Side-chain replacements in a minibinder against a BLUF domain-containing protein

The starting design is a helical minibinder of 90 residues, and modelling finds no reliable position for it on its target, a BLUF domain-containing protein from Caulobacteraceae. All structures and binding outcomes described here are computed, not measured.

Target sequence: MSTSPRTLHRLLYRSRQTPETAADLDFAVRQIIGTAIRCNREAGLTGLLLTAQGHFIQALEGNIDAVRGAYARISMDPRHHDLQIFSQGPAERRLFGEWNMCASSLAPSDKSILAVLDGKGDFNPKALTATSALRLLTTVADIQRRTALSALVG

Starting binder sequence: MQKELIEFFLELFKMLEKKKGKDYSEIIKKLEKALNSEISDEEFQELVRAAKKAAFDAAGGDPYSLHAFILRNDPKLKKLFQEYVKKLNQ

A model of the two together, with the target as the first chain:
């Protein structure tokens, strides 16, 4: 959450999960999220982590120094490698401000989410552009919001 | 450049040898060689992957333990990590 007129920064990246991580992904994600929520709360960071086809795809938002520091820590995490930044720079508003970090997974069978990218349903994390990665992450975020709202009213 | 990350890992494993009493000489030799000669991007990625795995295991397989170890145990190690962070954002 921003509490003053500061430049908001957003960073989007992908990485490859190690085979060991992919083999026990639910456990790895729970550990990653536990750390991320604590660290991000202290640093004023928000974001979303997506797992798909042996990759992590993540957005981080907050003060520029905080985002850069978090990415450096993430780059040292041995559960993934081959990190590639899609984009980073100033952002007008938080797009994932509800979460210090939220995790979601994307199965090959999630055709409605995959159709957001190009309408063909095939998904390759390495083929994402900065624009398509952001669109994918915001689509997942919208679904998470609606799911949480439905649970509250249902 | 990757030089700052190699220097960081080199200092990390020297510290781990000292603190844990385990032999990390093989990865230390590889890191020293990489610091003093040109290596391909593929060789660098393989070395970094091995270094991250070994460091994680040495720290007890706990993401907090490795990060805390970096920040708390040695001013030189903390400085090298901060220099890596600085270059990472350039």
């Amino acid at each position: 959450m921003s509490t003053s007129p500061r430049t908001l920064h957003r960073l989007l990246y992908r990485s490859r999960q190690t085979p060991e991580t992919a083999a026990d992904l639910d456990f790895a994600v729970r550990q990653i999220i536990g750390t991320a929520i604590r660290c991000n709360r202290e640093a004023g960071l928000t974001g979303l982590l997506l797992t798909a086809q042996g990759h992590f795809i993540q957005a981080l938002e907050g003060n520029i120094d905080a985002v850069r520091g978090a990415y450096a820590r993430i780059s040292m995490d041995p559960r993934h490698h081959d990190l590639q930044i899609f984009s980073q720079g100033p952002a007008e508003r938080r797009l994932f401000g509800e979460w210090n970090m939220c995790a979601s997974s994307l199965a090959p069978s999630d055709k409605s989410i995959l159709a957001v990218l190009d309408g063909k349903g095939d998904f390759n994390p390495k083929a994402l552009t900065a624009t398509s990665a952001l669109r994918l992450l915001t689509t997942v975020a919208d679904i998470q919001r609606r799911t949480a709202l439905s649970a509250l009213v249902g | 450049m990757q030089k700052e990350l190699i220097e960081f890992f080199l200092e990390l494993f020297k510290m781990l040898e000292k603190k844990k009493g385990k032999d990390y000489s093989e990865i230390i030799k590889k890191l020293e060689k990489a610091l003093n000669s040109e290596i391909s991007d593929e060789e660098f990625q393989e070395l970094v992957r091995a270094a991250k795995k070994a460091a994680f295991d040495a720290a007890g397989g706990d993401p907090y333990s490795l990060h805390a170890f970096i920040l708390r145990n040695d001013p030189k190690l903390k400085k090298l990590f901060q220099e890596y962070v600085k270059k990472l954002n350039q």

Each round alters the best design so far and is judged against it. Replacements always refer to the binder.

Round 1 combines p.Leu5Ile, p.Lys52Leu and p.Val85Leu, and the predicted result is a loss of binding. The replacements fall in the first, third and fifth helices. Neither version settles on the target, so contacts cannot explain the difference, and the starting design stays.

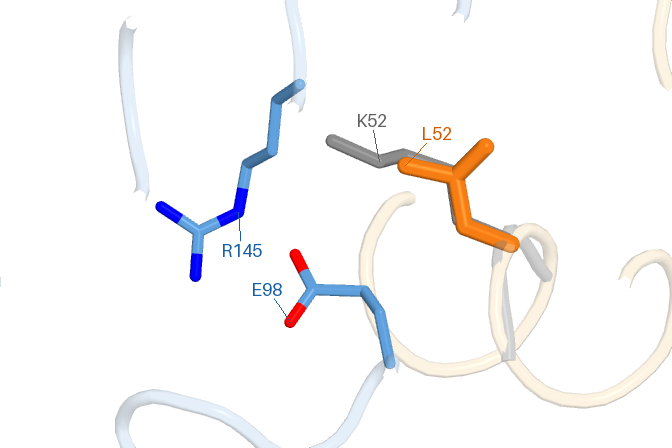
Replacement p.Lys52Leu near target Glu98 and Arg145, with the old binder laid onto the new pose, the old side chain gray, the new one orange and target residues blue. Throughout, dashed lines are the polar contacts of just the one model drawn; only those that persist from model to model count as bonds in the text.

In round 2, the p.Val85Thr variant is predicted to bind the target better. The binder now takes a defined position, with Thr85 of its fifth helix against target Ala72. Threonine keeps the branched shape of valine but exchanges a methyl for a hydroxyl, which may suit a partly exposed site, although no hydrogen bond from it appears. The replacement is carried forward.

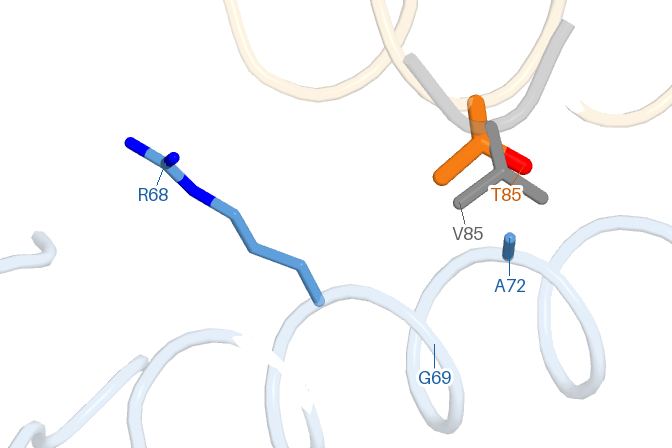
Replacement p.Val85Thr with target Arg68, Gly69 and Ala72.

In round 3, the binder carrying p.Lys52Ala, p.Tyr84Glu and p.Asn89His shows a large loss of predicted affinity. Binder Lys52 had hydrogen-bonded to the backbone of target Ser75, Asp77 and His80 while lying along Met76 and Pro78, a reach that alanine lacks. Binder Tyr84 had bonded to target Ser75 and covered Met76, and Asn89 had rested against target Arg68. The variant has no dependable placement, and the individual effects cannot be separated.

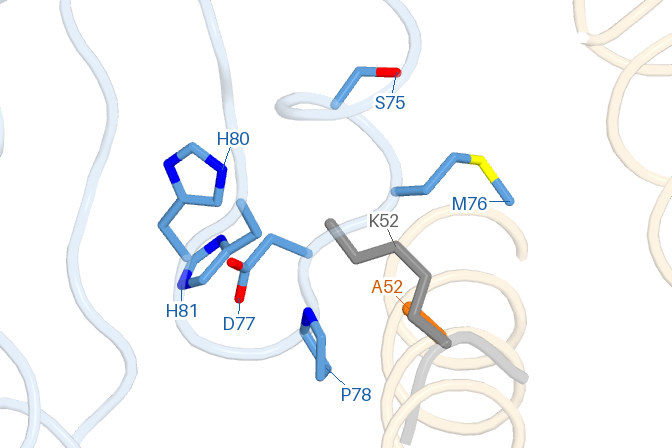
Replacement p.Lys52Ala, laid onto the earlier design's pose, with target Ser75, Met76, Asp77, Pro78, His80 and His81.

Assuming the binder acquires p.Phe56Glu, p.Pro63Lys and p.Leu88Met in round 4, the modelled complex is far less stable. Binder Phe56 had lain against target Pro78 and Arg79, Leu88 had met Tyr71, Ala72 and Ser75, and Pro63 had only grazed the target. Trading an aromatic face for a charge and a branched side chain for a flexible one could weaken two separate patches, and the binder's position becomes uncertain.

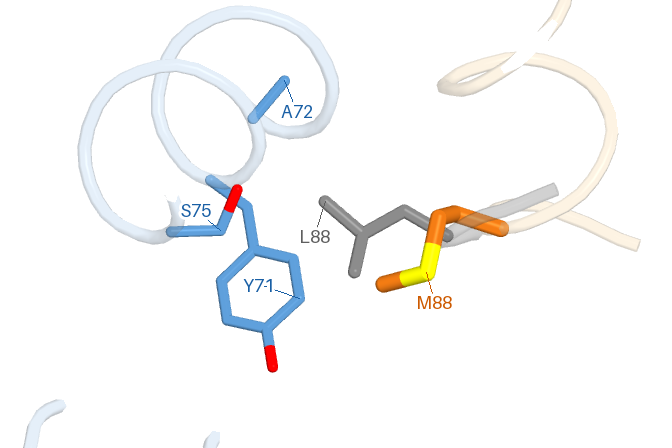
Replacement p.Leu88Met, laid onto the earlier design's pose, with target Tyr71, Ala72 and Ser75.

Predicted binding after p.Asp62Ala and p.His67Asp, in round 5, is weaker. Asp62, in a binder loop, had brushed target Thr35 and Arg38, and His67, in the fourth helix, had leaned on target Arg73. An aspartate near that arginine might look attractive, but the pair removes a ring from one site and a charge from the other, and no clear binding arrangement remains.

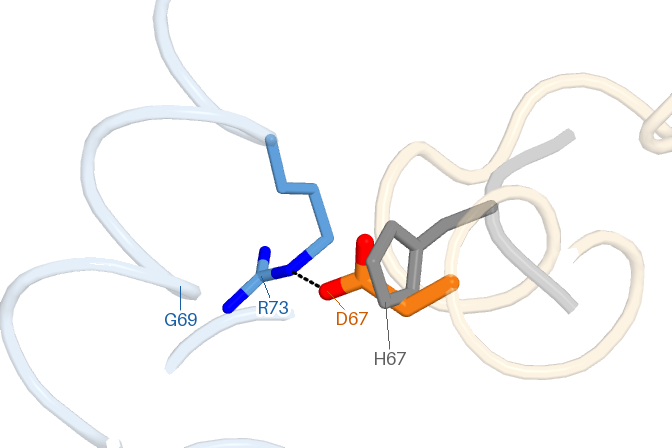
Replacement p.His67Asp with target Gly69 and Arg73.

The likely effect of p.Tyr64Arg in round 6 is that binding gets weaker. Binder Tyr64, in the fourth helix, had set its ring against target Arg38 and Cys39 and hydrogen-bonded to Glu42. Arginine could in principle pair with that glutamate, yet the variant cannot be placed reliably. The site seems to prefer a ring with a polar tip, and Arg38 may repel another positive charge.

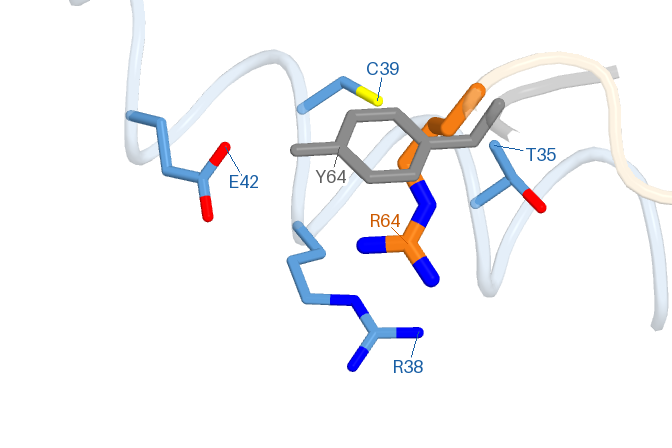
Replacement p.Tyr64Arg with target Thr35, Arg38, Cys39 and Glu42.

Were the binder to take on p.Phe81Met, p.Tyr84Ala and p.Asn89Glu in round 7, the expected result would be a large loss of binding. Binder Phe81 and Tyr84 had both covered target Met76, with Phe81 also reaching Ala72 and Tyr84 bonding to Ser75. Removing both rings plausibly strips the main nonpolar contact, though the change beside target Arg68 may contribute. The model no longer fixes the binder in place.

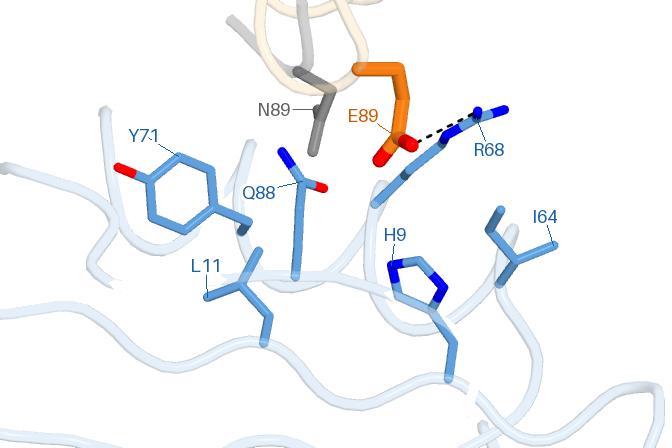
Replacement p.Asn89Glu with target His9, Leu11, Ile64, Arg68, Tyr71 and Gln88.

In round 8, the variant with p.Lys52Asn and p.Asn89Glu is predicted to bind far worse. Asparagine can donate hydrogen bonds, but it is neutral and probably too short to reach the target backbone that binder Lys52 engages. Any attraction between the new glutamate and target Arg68 is not enough to preserve a defined complex.

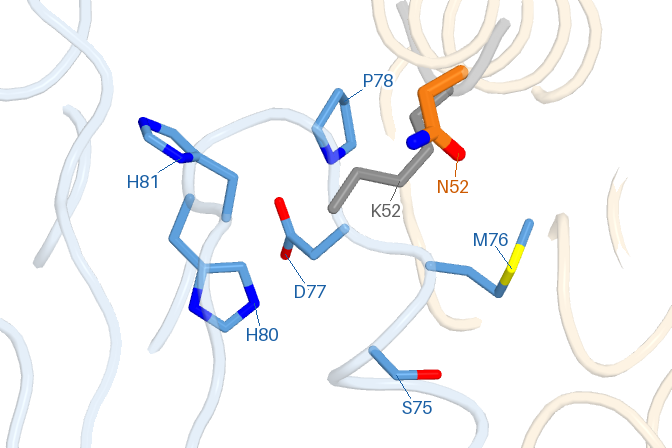
Replacement p.Lys52Asn with target Ser75, Met76, Asp77, Pro78, His80 and His81.

In round 9, the binder carrying p.Lys52Asn and p.Tyr64Phe shows a large drop in computed affinity. Besides losing the lysine, it gives up the hydroxyl that bonds to target Glu42. Polar links in two separate regions are removed together, so neither can be singled out as the reason the placement becomes unreliable.

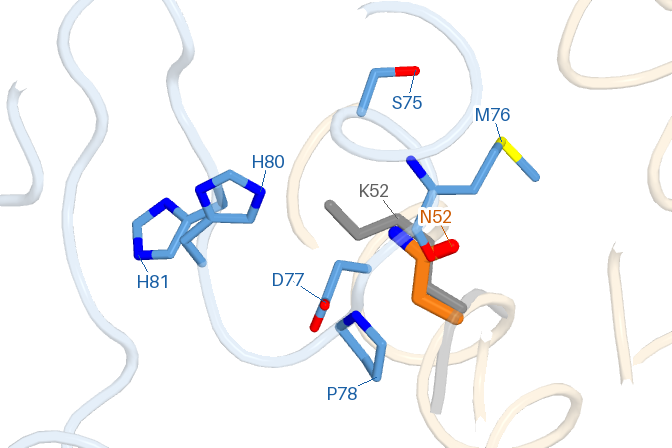
Replacement p.Lys52Asn, laid onto the earlier design's pose, with target Ser75, Met76, Asp77, Pro78, His80 and His81.

With p.Asp62Trp, p.Tyr64Phe and p.Asn89Tyr in round 10, the complex is expected to be less stable. Large rings replace small polar side chains near target Arg38 and Arg68, and the hydroxyl facing Glu42 is again absent. The added surface does not appear to compensate, and the binder has no settled position.

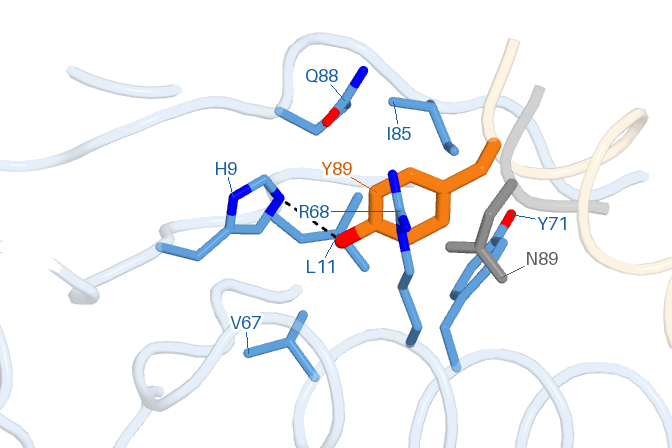
Replacement p.Asn89Tyr with target His9, Leu11, Val67, Arg68, Tyr71, Ile85 and Gln88.

Modelled binding after p.Asn89Asp, in round 11, is weaker. Binder Asn89 had lain against target Arg68, and aspartate has nearly the same shape, yet the binding arrangement becomes uncertain. This isolated change suggests that the neutral amide, which can donate a hydrogen bond, matters more here than a charge opposite to the arginine's.

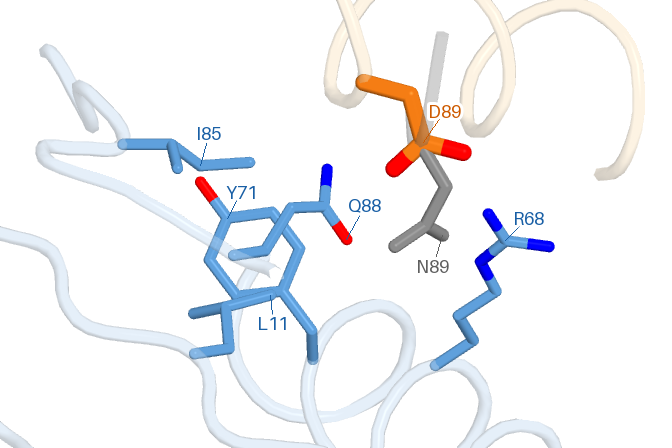
Replacement p.Asn89Asp with target Leu11, Arg68, Tyr71, Ile85 and Gln88.

The likely effect of p.Arg49Glu, p.Ala50Glu and p.Leu88Ile in round 12 is that binding gets much stronger. Binder position 49 gives up a salt bridge with target Glu20 and now lightly touches His80 and His81, while position 50 stays clear of the target. Ile88 keeps target Tyr71 and Ala72 but leaves Ser75. Elsewhere, binder Lys52, Pro63 and Phe81 gain contact with target Asp77, Thr35 and Arg73, respectively, and Lys52 loses its bond to the Ser75 backbone. The binder may be seating more closely, but no single replacement can be credited. All three are carried forward.

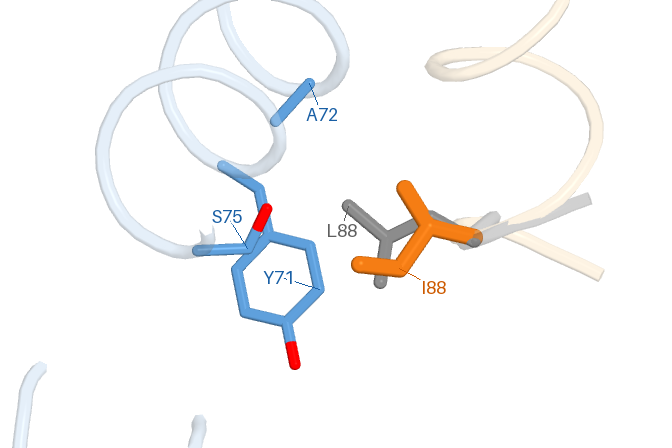
Replacement p.Leu88Ile with target Tyr71, Ala72 and Ser75.

Were the binder to take on p.Glu49Gln, p.Ile88Gly and p.Asn89Tyr in round 13, the predicted result would be a large loss of binding. Gln49 makes only glancing contacts. Glycine has no side chain to set against target Tyr71 and Ala72, and it tends to destabilize helices. Tyr89 reaches target Tyr71 and Gln88 but lacks the hydrogen bond that Asn89 makes to the Arg68 backbone. The salt bridge between binder Asp62 and target Arg38 also disappears, suggesting a wider shift.

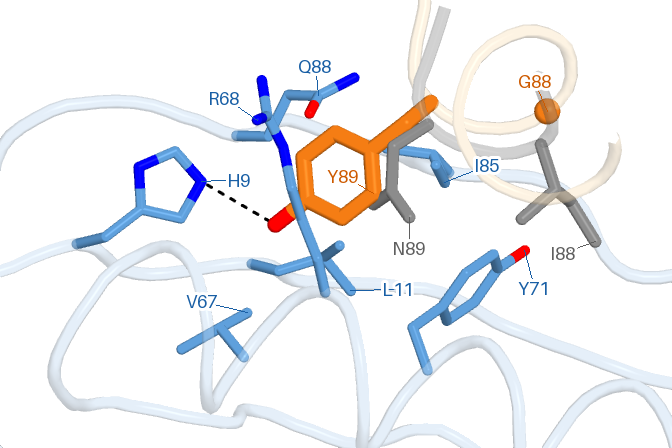
Replacements p.Asn89Tyr and p.Ile88Gly with target His9, Leu11, Val67, Arg68, Tyr71, Ile85 and Gln88.

In round 14, the p.Thr85Val variant is predicted to bind far worse. Valine meets target Arg68 and Ala72 just as threonine does, so local contacts do not explain the loss. Farther away, binder Leu5, Lys52 and Phe81 lose their close fit to target Met76, Asp77 and Arg73, respectively. Together with round 2, this suggests that threonine influences how the whole binder sits.

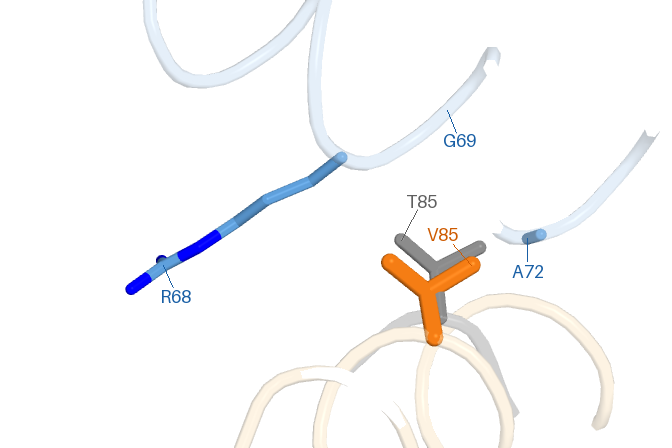
Replacement p.Thr85Val with target Arg68, Gly69 and Ala72.

In round 15, the binder carrying p.Tyr64Phe and p.Ile88Lys shows a large loss of predicted affinity. Phenylalanine cannot bond to target Glu42, and lysine brings a charge to the nonpolar patch at target Tyr71 and Ala72. Either could account for the lack of a trustworthy placement.

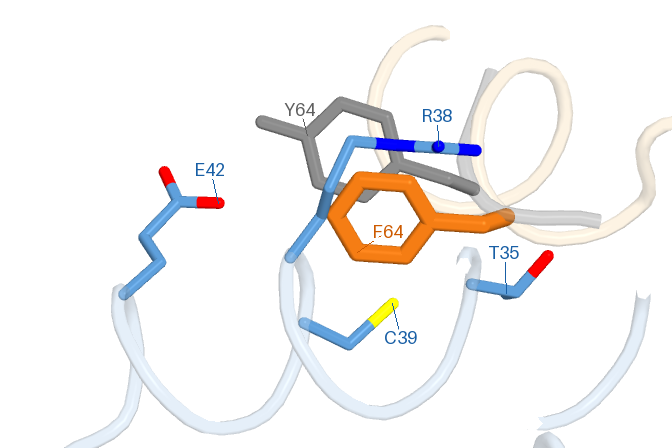
Replacement p.Tyr64Phe, laid onto the earlier design's pose, with target Thr35, Arg38, Cys39 and Glu42.

Assuming the binder acquires p.Tyr64Met, p.Tyr84Phe and p.Asn89Ser in round 16, the computed complex is far less stable. Met64 retains only target Cys39, while Phe84 still covers Ala72 and Met76, and Ser89 still meets Arg68 and Gln88. Each replacement forfeits a hydrogen bond, to target Glu42, Ser75 and the Arg68 backbone, respectively. The three distant contacts lost in round 14 go too, so keeping much of the local fit seems insufficient.

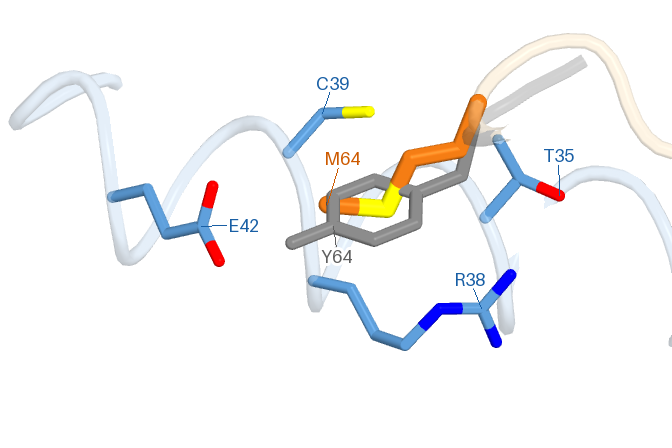
Replacement p.Tyr64Met with target Thr35, Arg38, Cys39 and Glu42.

Predicted binding after p.Ile27Leu and p.Lys53Arg, in round 17, is stronger. Position 27, in the binder's second helix, has no lasting target contact either way. Arg53, in the third, rests against target Pro78, which lysine had only skimmed, while binder Pro63 lets go of target Thr35. Arginine's broad, flat tip may cover the proline better, although an indirect effect of Leu27 cannot be excluded. Both are carried forward.

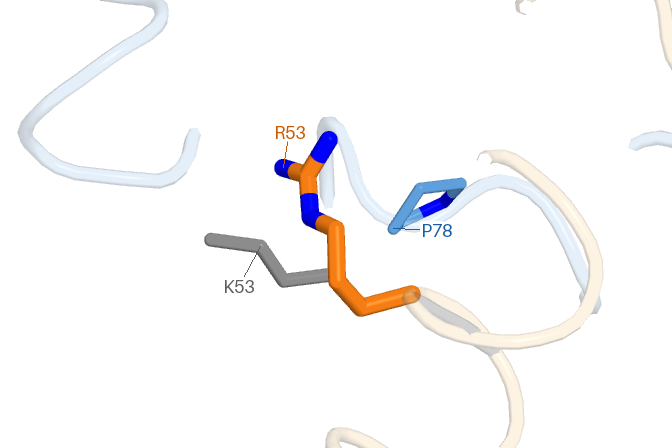
Replacement p.Lys53Arg with target Pro78.

The likely effect of p.Glu49Asn in round 18 is that binding gets weaker. Binder Glu49 had been in faint contact with target Pro78 and His81, and asparagine makes no consistent contact. One helical turn away, binder Lys52 loses its bonds to the backbone of target Asp77 and His80 and regains the one to Ser75. The glutamate may therefore help to position that lysine.

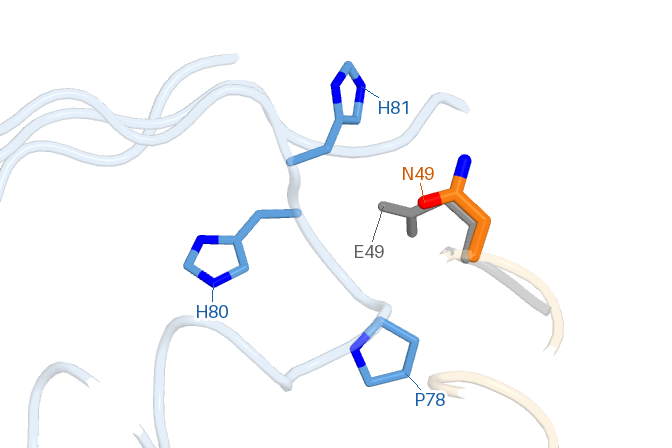
Replacement p.Glu49Asn with target Pro78, His80 and His81.

The best design overall is that of round 17, carrying p.Ile27Leu, p.Arg49Glu, p.Ala50Glu, p.Lys53Arg, p.Val85Thr and p.Leu88Ile. It is predicted to bind far better than the starting design, and its interface is modelled with confidence.

Final binder sequence: MQKELIEFFLELFKMLEKKKGKDYSELIKKLEKALNSEISDEEFQELVEEAKRAAFDAAGGDPYSLHAFILRNDPKLKKLFQEYTKKINQ

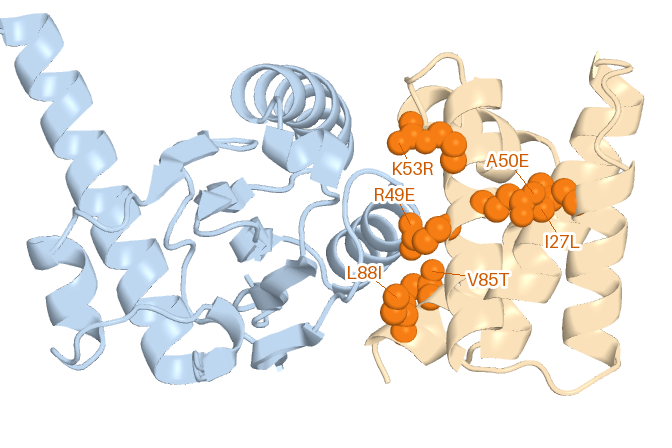
The whole final complex, with the target pale blue, the binder pale orange and side chains that differ from the start as orange spheres.

The predictions favor a binder that covers the target helix from Arg68 to Met76 and grips the loop that follows. Binder Leu5, Phe8, Phe81 and Tyr84 supply nonpolar side chains around target Met76, while compact, branched Thr85 and Ile88 meet Ala72, and His67 lies against Arg73. At the loop, the models favor a long, positive Lys52 bonding to the backbone, with Glu49 nearby and Arg53 and Phe56 over target Pro78. The other polar links are binder Asp62 to target Arg38, Tyr64 to Glu42, Tyr84 to Ser75 and Asn89 to the Arg68 backbone.

Single replacements argue against valine at binder position 85, arginine at 64, aspartate at 89 and asparagine at 49. Combined replacements suggest, less directly, avoiding a shorter side chain at 52, the loss of rings at 56, 81 and 84, the loss of either tyrosine hydroxyl, and glycine or a charge at 88. An opposite charge placed near a charged target residue is not, in these predictions, a dependable substitute for a well-fitted ring or hydrogen bond.